# Reading the interface of a minibinder for an FxLYD domain-containing protein

The target is an FxLYD domain-containing protein from Salinigranum sp. XZGYJ-43, possibly just one domain of it.

Target sequence: MDRRGFLRATGATLAATTASAAAGCQGVRPEPDLDWSYDYGAVEKDDVGVVRLVGTATNSGEVALPAAELVAHLLDDQGEVLSQRVAEFEHLARGEEAPFDLDFRLPLDRFRRVDGAVLSPRFPG

The site is mostly β-sheet, centred on the target strand from Y38 to K45, with V50 to G55 and F111 to A117 alongside.

Starting binder, 65 residues: REERLRAFREWLRREFGYDPLVDVRRREVDGFSVFRWPDGVFVYASGRRPLRRAREIIEELRRRR

Predicted starting complex, target first:
């Protein structure tokens, strides 16, 4: 049931670290991480609806990021994805910021179903 | 923050025909900034504000046209 409890650590018997995984030391293994903030605008004109997200992402992790993504989904009230956009970032040093600007253009019948947006980071490297 | 709003206003002018001279009563509603002109309605907010409320505000304002 718990995938996270997947102690099988595909590295096969990673038993390489006998207890030397002092909790603190293991907890300091460099992790990629991305923080973000944005403002948004929503506009309806004629038969078009647009949601635009304008923001910045920050490498808040402990390693440089050769590549990173923010995947943004607009969802309806049932959690179904109405639209998806991806912001891509290259070579973000620790603490570095990069802007993003995502434009979701939707027909009005979909635009009027928009209930929320969810952003999720990915680290393809 | 002001840079982001300025970018949105310019975008509205260029792509949606927004005219600030006719939007004489810019207002805030529940933490949303609302911009209106004859052909459109635009709502702007921090990402912490729910998109559902932005859409609802737009729909309410559209009905008054």
């Amino acid at each position: 049931m718990d995938r996270r409890g997947f102690l099988r650590a595909t590295g096969a018997t990673l038993a390489a670290t006998t207890a030397s995984a002092a909790a603190g030391c293991q907890g300091v293994r460099p992790e990629p991480d991305l923080d973000w903030s944005y403002d948004y605008g929503a506009v309806e004109k004629d038969d078009v609806g647009v949601v635009r997200l304008v923001g910045t992402a920050t490498n808040s992790g402990e390693v440089a990021l050769p590549a990173a993504e923010l995947v943004a989904h607009l969802l309806d009230d049932q959690g179904e994805v109405l639209s998806q956009r991806v912001a891509e970032f290259e070579h973000l040093a620790r603490g570095e910021e990069a802007p993003f600007d995502l434009d979701f253009r939707l027909p009005l019948d979909r635009f009027r179903r928009v209930d929320g947006a969810v952003l999720s980071p990915r680290f393809p490297g | 923050r002001e840079e982001r709003l300025r970018a949105f206003r310019e975008w509205l002018r260029r792509e949606f025909g927004y005219d600030p001279l006719v939007d004489v009563r810019r207002r805030e509603v529940d933490g949303f900034s609302v911009f209106r002109w004859p052909d459109g309605v635009f709502v702007y907010a921090s990402g912490r504000r729910p998109l559902r409320r932005a859409r609802e505000i737009i729909e309410e304002l559209r009905r008054r046209r």

The binder's third strand pairs with that target strand. Its first helix lies over target V43, R52 and V54, and its second over target Y40 and D115. All structures and binding outcomes here come from computation, not from experiment. Each trial makes substitutions in the binder and is compared with the reference, the best design so far.

Trial 1. R4L replaces an arginine salt-bridged to target D39 and touching V54, while F16L replaces a ring against target V43, K45 and V50. Computed binding goes down. L4 touches only target D39 and L16 only K45, so the lost charge pair, the reduced coverage or both may be responsible.

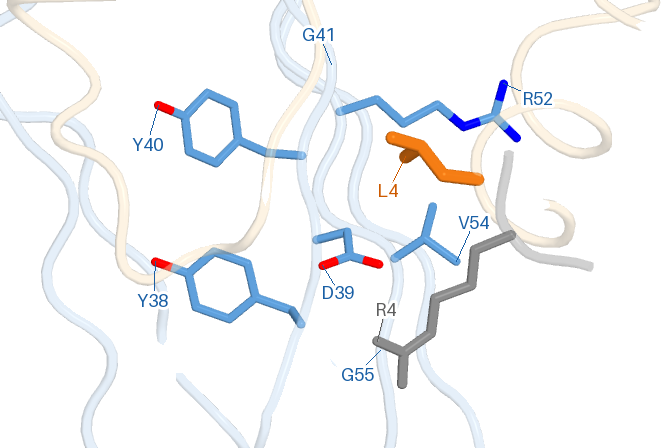
R4L near target D39 and V54, with the old side chain gray, the new one orange and target residues blue. Each close-up shows one of several predicted models, with close polar atoms joined by dashes; the discussion ignores those that don't recur across predictions.

Trial 2. L51N alters a leucine nestled among target Y40, V51, V114 and G116, and R62K alters the salt-bridge partner of target E44. Predicted affinity falls. K62 keeps the bridge, but N51 only grazes its neighbours, making a polar side chain in a hydrophobic pocket the likelier cause.

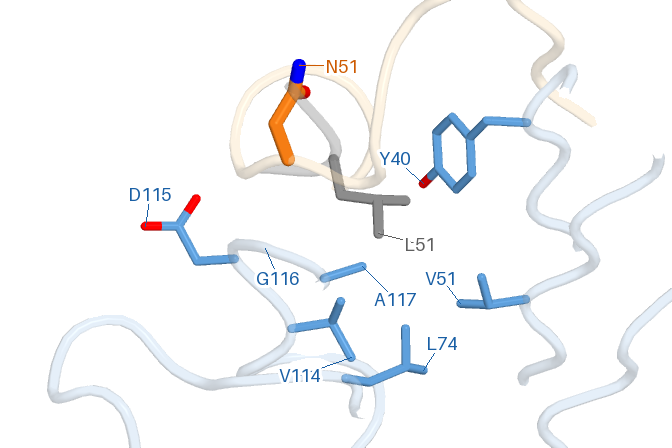
L51N among target Y40, V51, V114 and G116.

Trial 3. S46D changes a strand serine that just brushes target Y38, D39 and Y40. Computed binding holds about level, and the reference stays. D46 sits near the like charge of target D39, apparently at little cost.

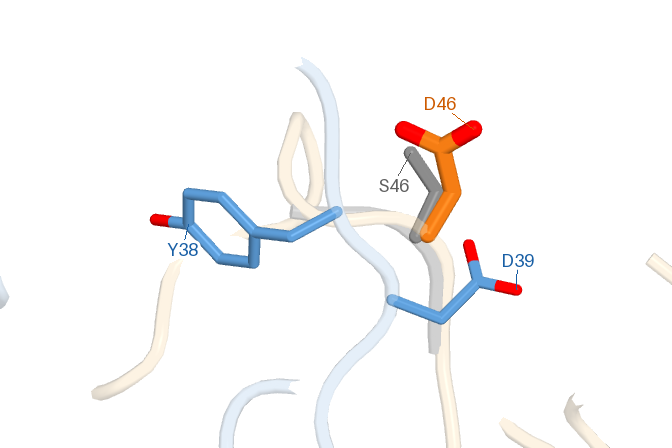
S46D beside target Y38 and D39.

Trial 4. R9L replaces a first-helix arginine with no lasting target contact. Predicted affinity rises, and this design becomes the reference. L9 also stays clear of the target, so the contacts do not explain the gain. Leucine might stabilize the binder's own fold.

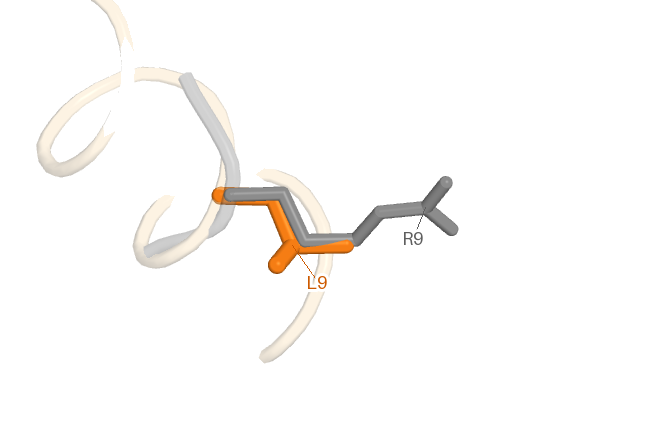
R9L, with no target residue close enough to draw.

Trial 5. L12F enlarges a residue touching target V43, and A54L enlarges one resting against target Y40. Computed binding goes down sharply. L54 now also reaches target D115 and G116, but the binder shifts, and its F8 loses target D39, Y40 and V54. Added bulk at either position may force that move.

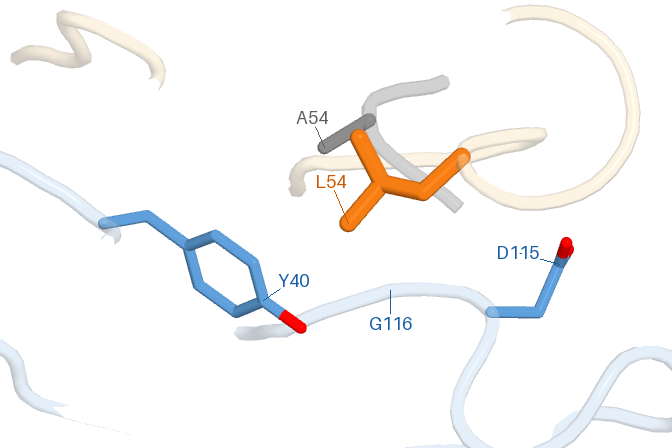
A54L near target Y40, D115 and G116, with the old binder laid onto the new pose.

Trial 6. F8P removes a ring spanning target D39, Y40, G41, R52 and V54, and I58Y replaces an isoleucine against target A42 and E44. Predicted affinity falls steeply, and the binder cannot be placed reliably. Proline may disrupt the first helix, or tyrosine may crowd the second.

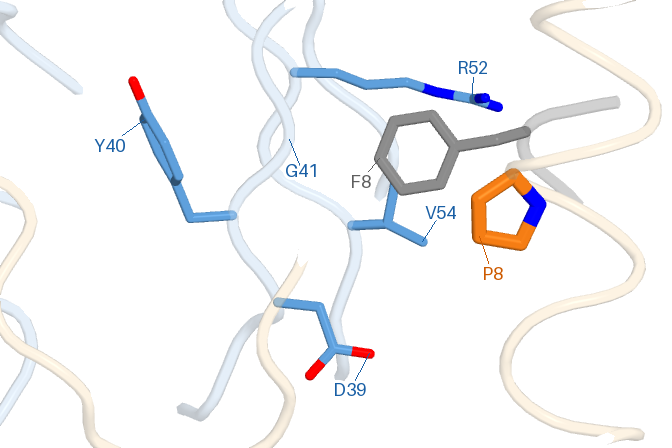
F8P with target D39, Y40, G41, R52 and V54.

Trial 7. F42D replaces a third-strand ring lying over target G41 and V43. The result is a large fall in predicted affinity. D42 touches only target V43, and binder F8 loses much of its footing. A short, charged side chain probably cannot cover this nonpolar patch or support the helix nearby.

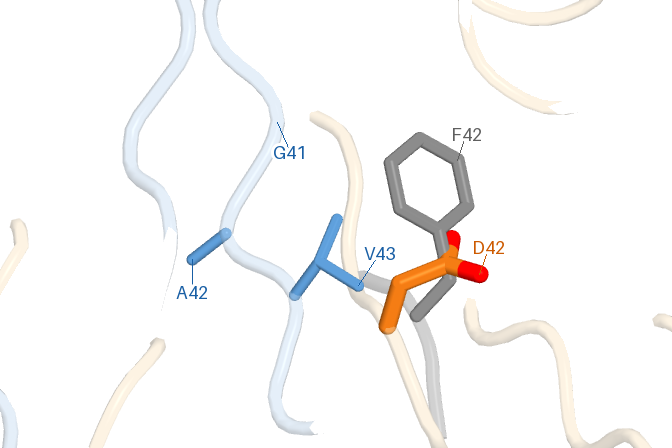
F42D beside target G41, A42 and V43.

Trial 8. Y44F removes the hydroxyl from a tyrosine that touches and hydrogen-bonds to target D39, and L61A trims a second-helix residue with no steady target contact. Computed binding goes up, and both substitutions enter the reference. F44 still leans on target D39, binder R4 gains a hydrogen bond to the target V54 backbone, and binder D39 pairs with target K45. The tyrosine's hydrogen bond seems dispensable, though either substitution could supply the gain.

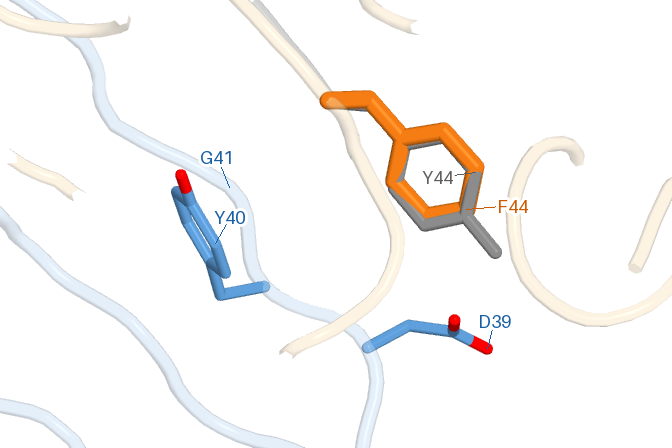
Y44F beside target D39, Y40 and G41.

Trial 9. V41A shrinks a residue whose backbone pairs with target E44, and I58A shrinks one touching target A42, E44 and F111. Down goes computed binding, by a wide margin. A41 loses the backbone bond and A58 loses steady contact altogether. Alanine favors strands less than valine and fills less space than isoleucine, which may loosen this end of the interface.

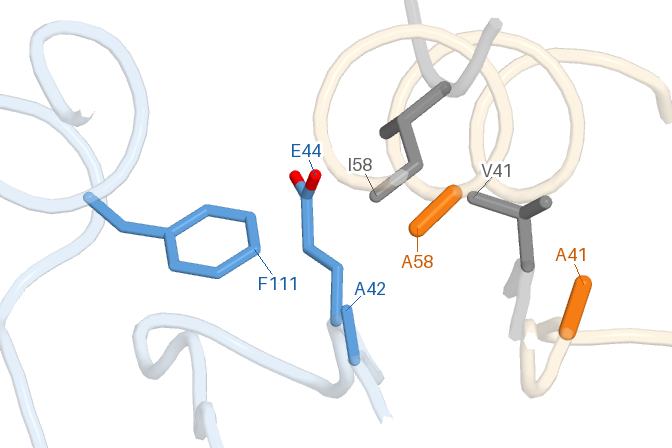
V41A and I58A near target A42, E44 and F111.

Trial 10. R4L is now combined with R52H, replacing the arginines salt-bridged to target D39 and D115, respectively. Predicted affinity falls a long way. Both new residues still touch their partners, and H52 keeps its backbone bond to target D115, but both salt bridges vanish. These aspartates probably favor positive partners.

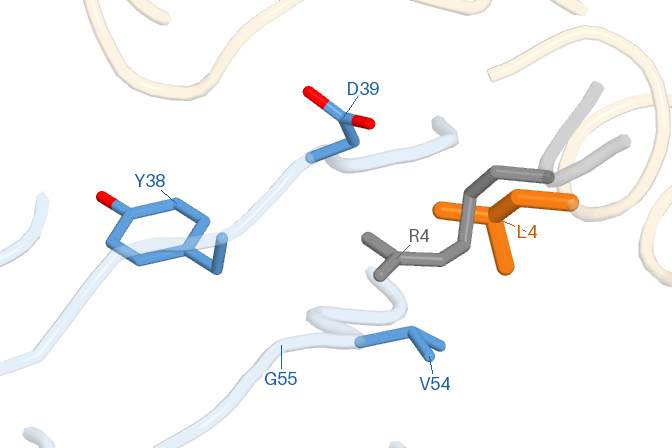
R4L near target D39 and V54.

Trial 11. Y18Q replaces a loop tyrosine against target K45, and E59R reverses the charge of a residue that skims target R112. Computed binding goes down heavily. Q18 still touches target K45, while R59 makes no steady contact. The contacts explain little, though a lost ring or extra positive charge near target R112 could matter.

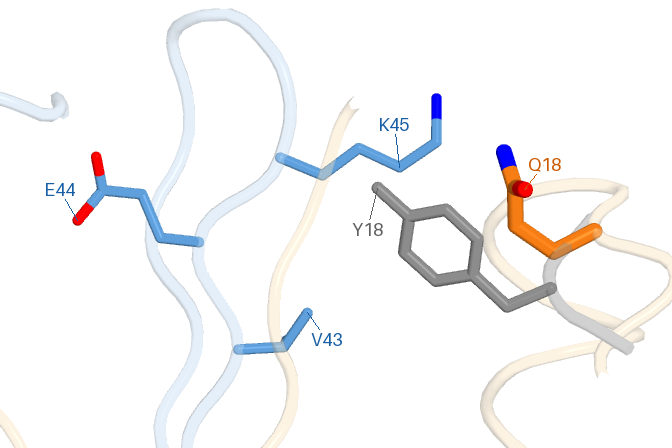
Y18Q near target V43, E44 and K45.

Trial 12. R4D and R62Y replace the arginines salt-bridged to target D39 and E44, respectively. Predicted affinity falls. D4 faces a like charge in target D39, and Y62 trades its bridge for a hydrogen bond to the target E44 backbone. Poorer charge matching is the likely reason.

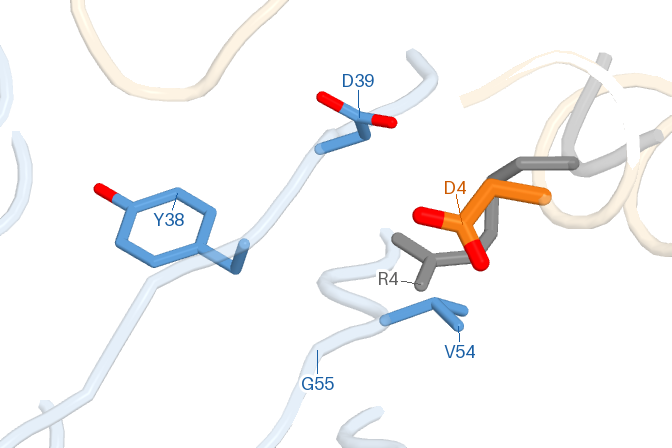
R4D near target D39 and V54.

Trial 13. R4Y puts a ring in place of the arginine that holds target D39 and V54, and F32L replaces a second-strand ring touching target Y40. Computed binding goes down. Y4 covers target D39, V54 and G55 without a salt bridge, and L32 scarcely reaches target Y40. Binder R1 takes over the bridge to target D39, apparently without making up the losses.

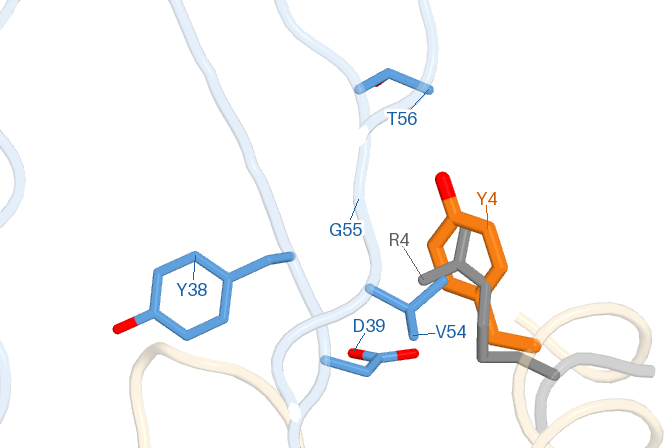
R4Y near target D39, V54 and G55.

Trial 14. R27E and R36V replace arginines in the first and second strands, neither in steady contact with the target. Predicted affinity rises, and both are carried into the reference. The contacts are unchanged and offer no explanation. Valine's preference for strands, or less positive charge on an arginine-rich binder, might help.

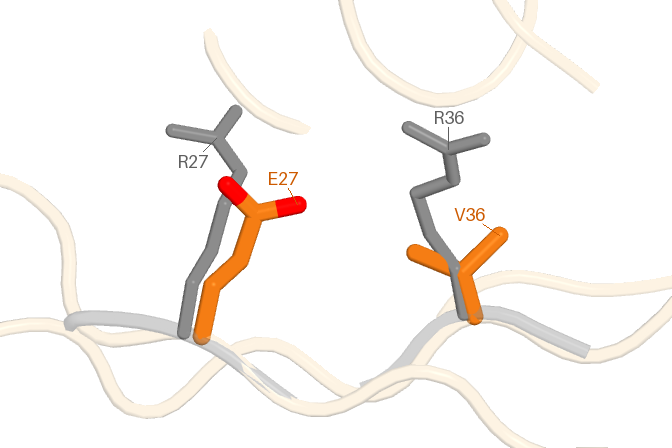
R27E and R36V, with no target residue close enough to draw.

Trial 15. V36R restores the arginine at a position away from the target, and F44H replaces the ring against target D39. Computed binding goes down. H44 hydrogen-bonds to target D39, as the original tyrosine did, and binder R4 loses its bond to the target V54 backbone. A nonpolar ring may suit position 44 better, but the returning arginine could equally be responsible.

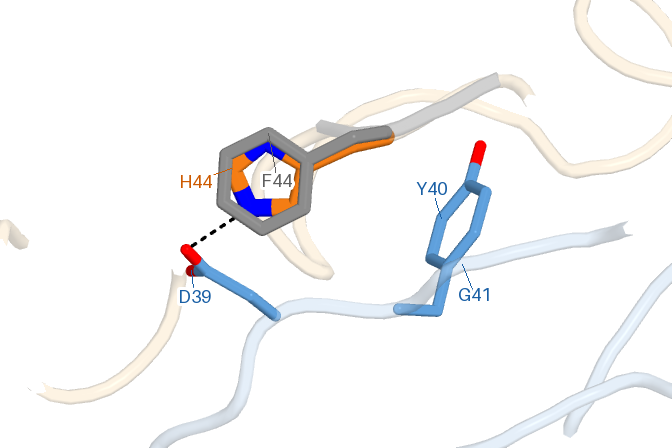
F44H beside target D39, Y40 and G41.

Trial 16. A45F enlarges a strand alanine that touches target Y40 and pairs with its backbone. Predicted affinity falls sharply. F45 keeps both interactions, but binder G47 loses its backbone bond to target Y38, and binder R55 its salt bridge to target D115. The ring probably lacks room and displaces its neighbours.

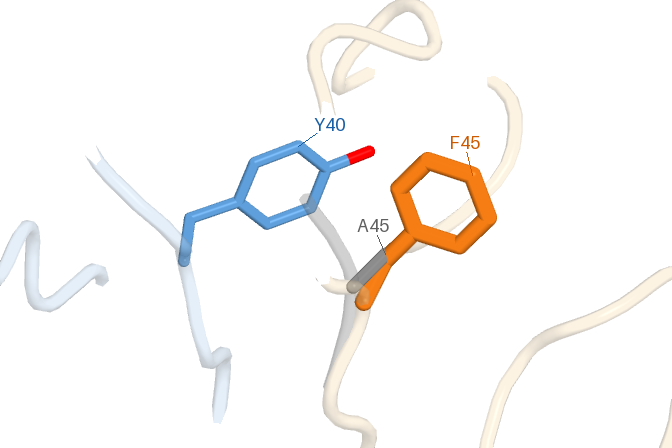
A45F beside target Y40.

Trial 17. A7S changes an alanine that grazes target R52, and A61V enlarges one clear of the target. Computed binding is essentially unchanged, so the reference stands. The contacts stay the same, suggesting that these peripheral positions tolerate modest changes.

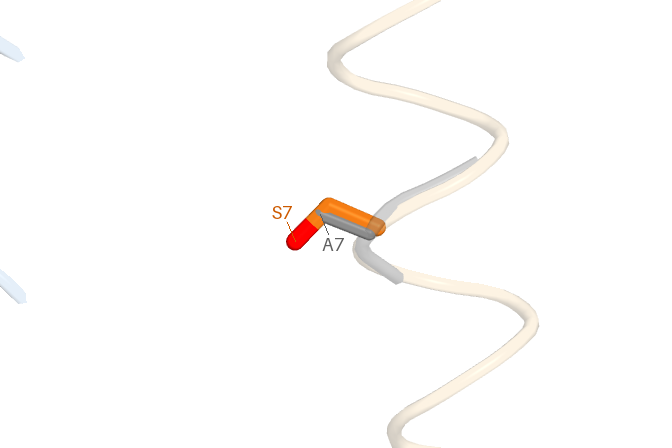
A7S, with no target residue close enough to draw.

Trial 18. F16Y adds a hydroxyl to the ring against target V43, K45 and V50, and A45H enlarges the alanine against target Y40. Computed binding goes far down. Y16 loses target V50, while H45 keeps the alanine's contacts. Given trial 16, crowding at position 45 is plausible, although Y16 may contribute.

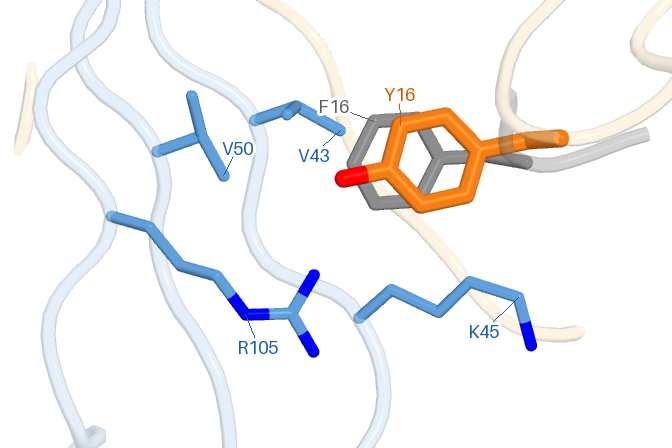
F16Y near target V43, K45 and V50.

Trial 19. F42Y adds a hydroxyl over target G41, A42 and V43, and L51F enlarges the leucine among target Y40, V114, G116 and A117. Predicted affinity falls substantially. Y42 retains only target V43. F51 adds target V51 and D115, but binder F32 loses target Y40. The hydroxyl may be unwelcome, or the pocket overfilled.

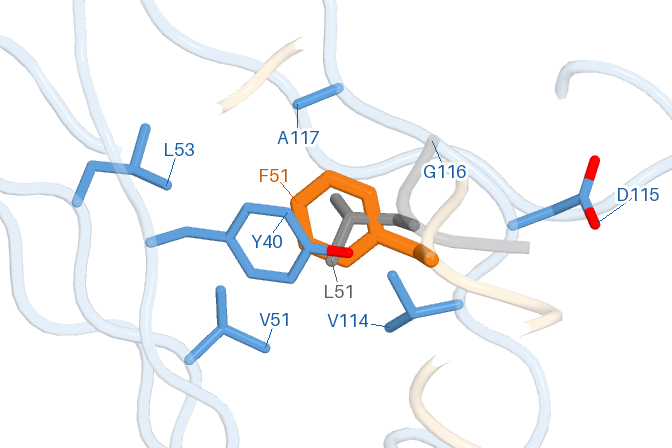
L51F among target Y40, V51, V114 and A117.

The best design overall comes from trial 14. It carries R9L, R27E, R36V, Y44F and L61A, with a confidently modelled interface and computed binding far above that of the start.

Final sequence: REERLRAFLEWLRREFGYDPLVDVRREEVDGFSVFVWPDGVFVFASGRRPLRRAREIIEEARRRR

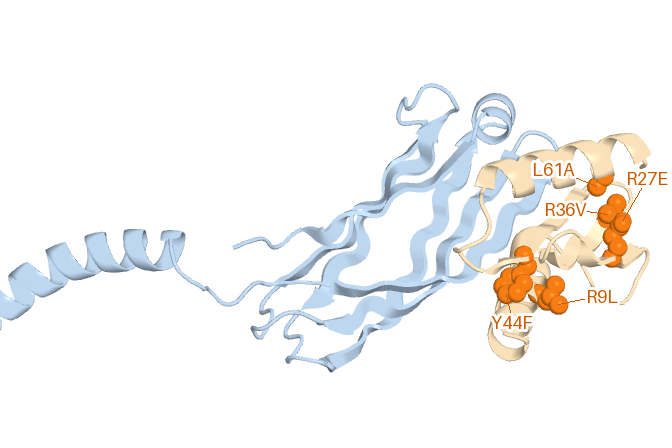
The final complex, with the target pale blue, the binder pale orange and side chains that differ from the start as orange spheres.

The predictions favor a binder whose strand pairs backbone to backbone with target Y38 to E44, with hydrophobic cover on both sides. On one side, binder F8, W11, L12, F16 and F42 cover target G41, V43, V50, R52 and V54. On the other, binder F32, A45, L51, A54 and I58 cover target Y40, A42, F111 and V114. The clearest evidence, from single substitutions, supports a nonpolar ring at binder position 42 and a small side chain at 45. Paired substitutions suggest keeping valine at 41, leucine at 51, alanine at 54 and isoleucine at 58.

Around this core, the predictions favor positive side chains at binder positions 4, 52 and 62, facing target D39, D115 and E44, while a plain phenylalanine suffices at 44. They argue against bulk beside target Y40, polar groups on the hydrophobic patches, proline in the first helix and loss of the salt bridges. Most of the retained substitutions lie off the interface, so the most promising approach is to preserve these contacts and tune the rest of the binder.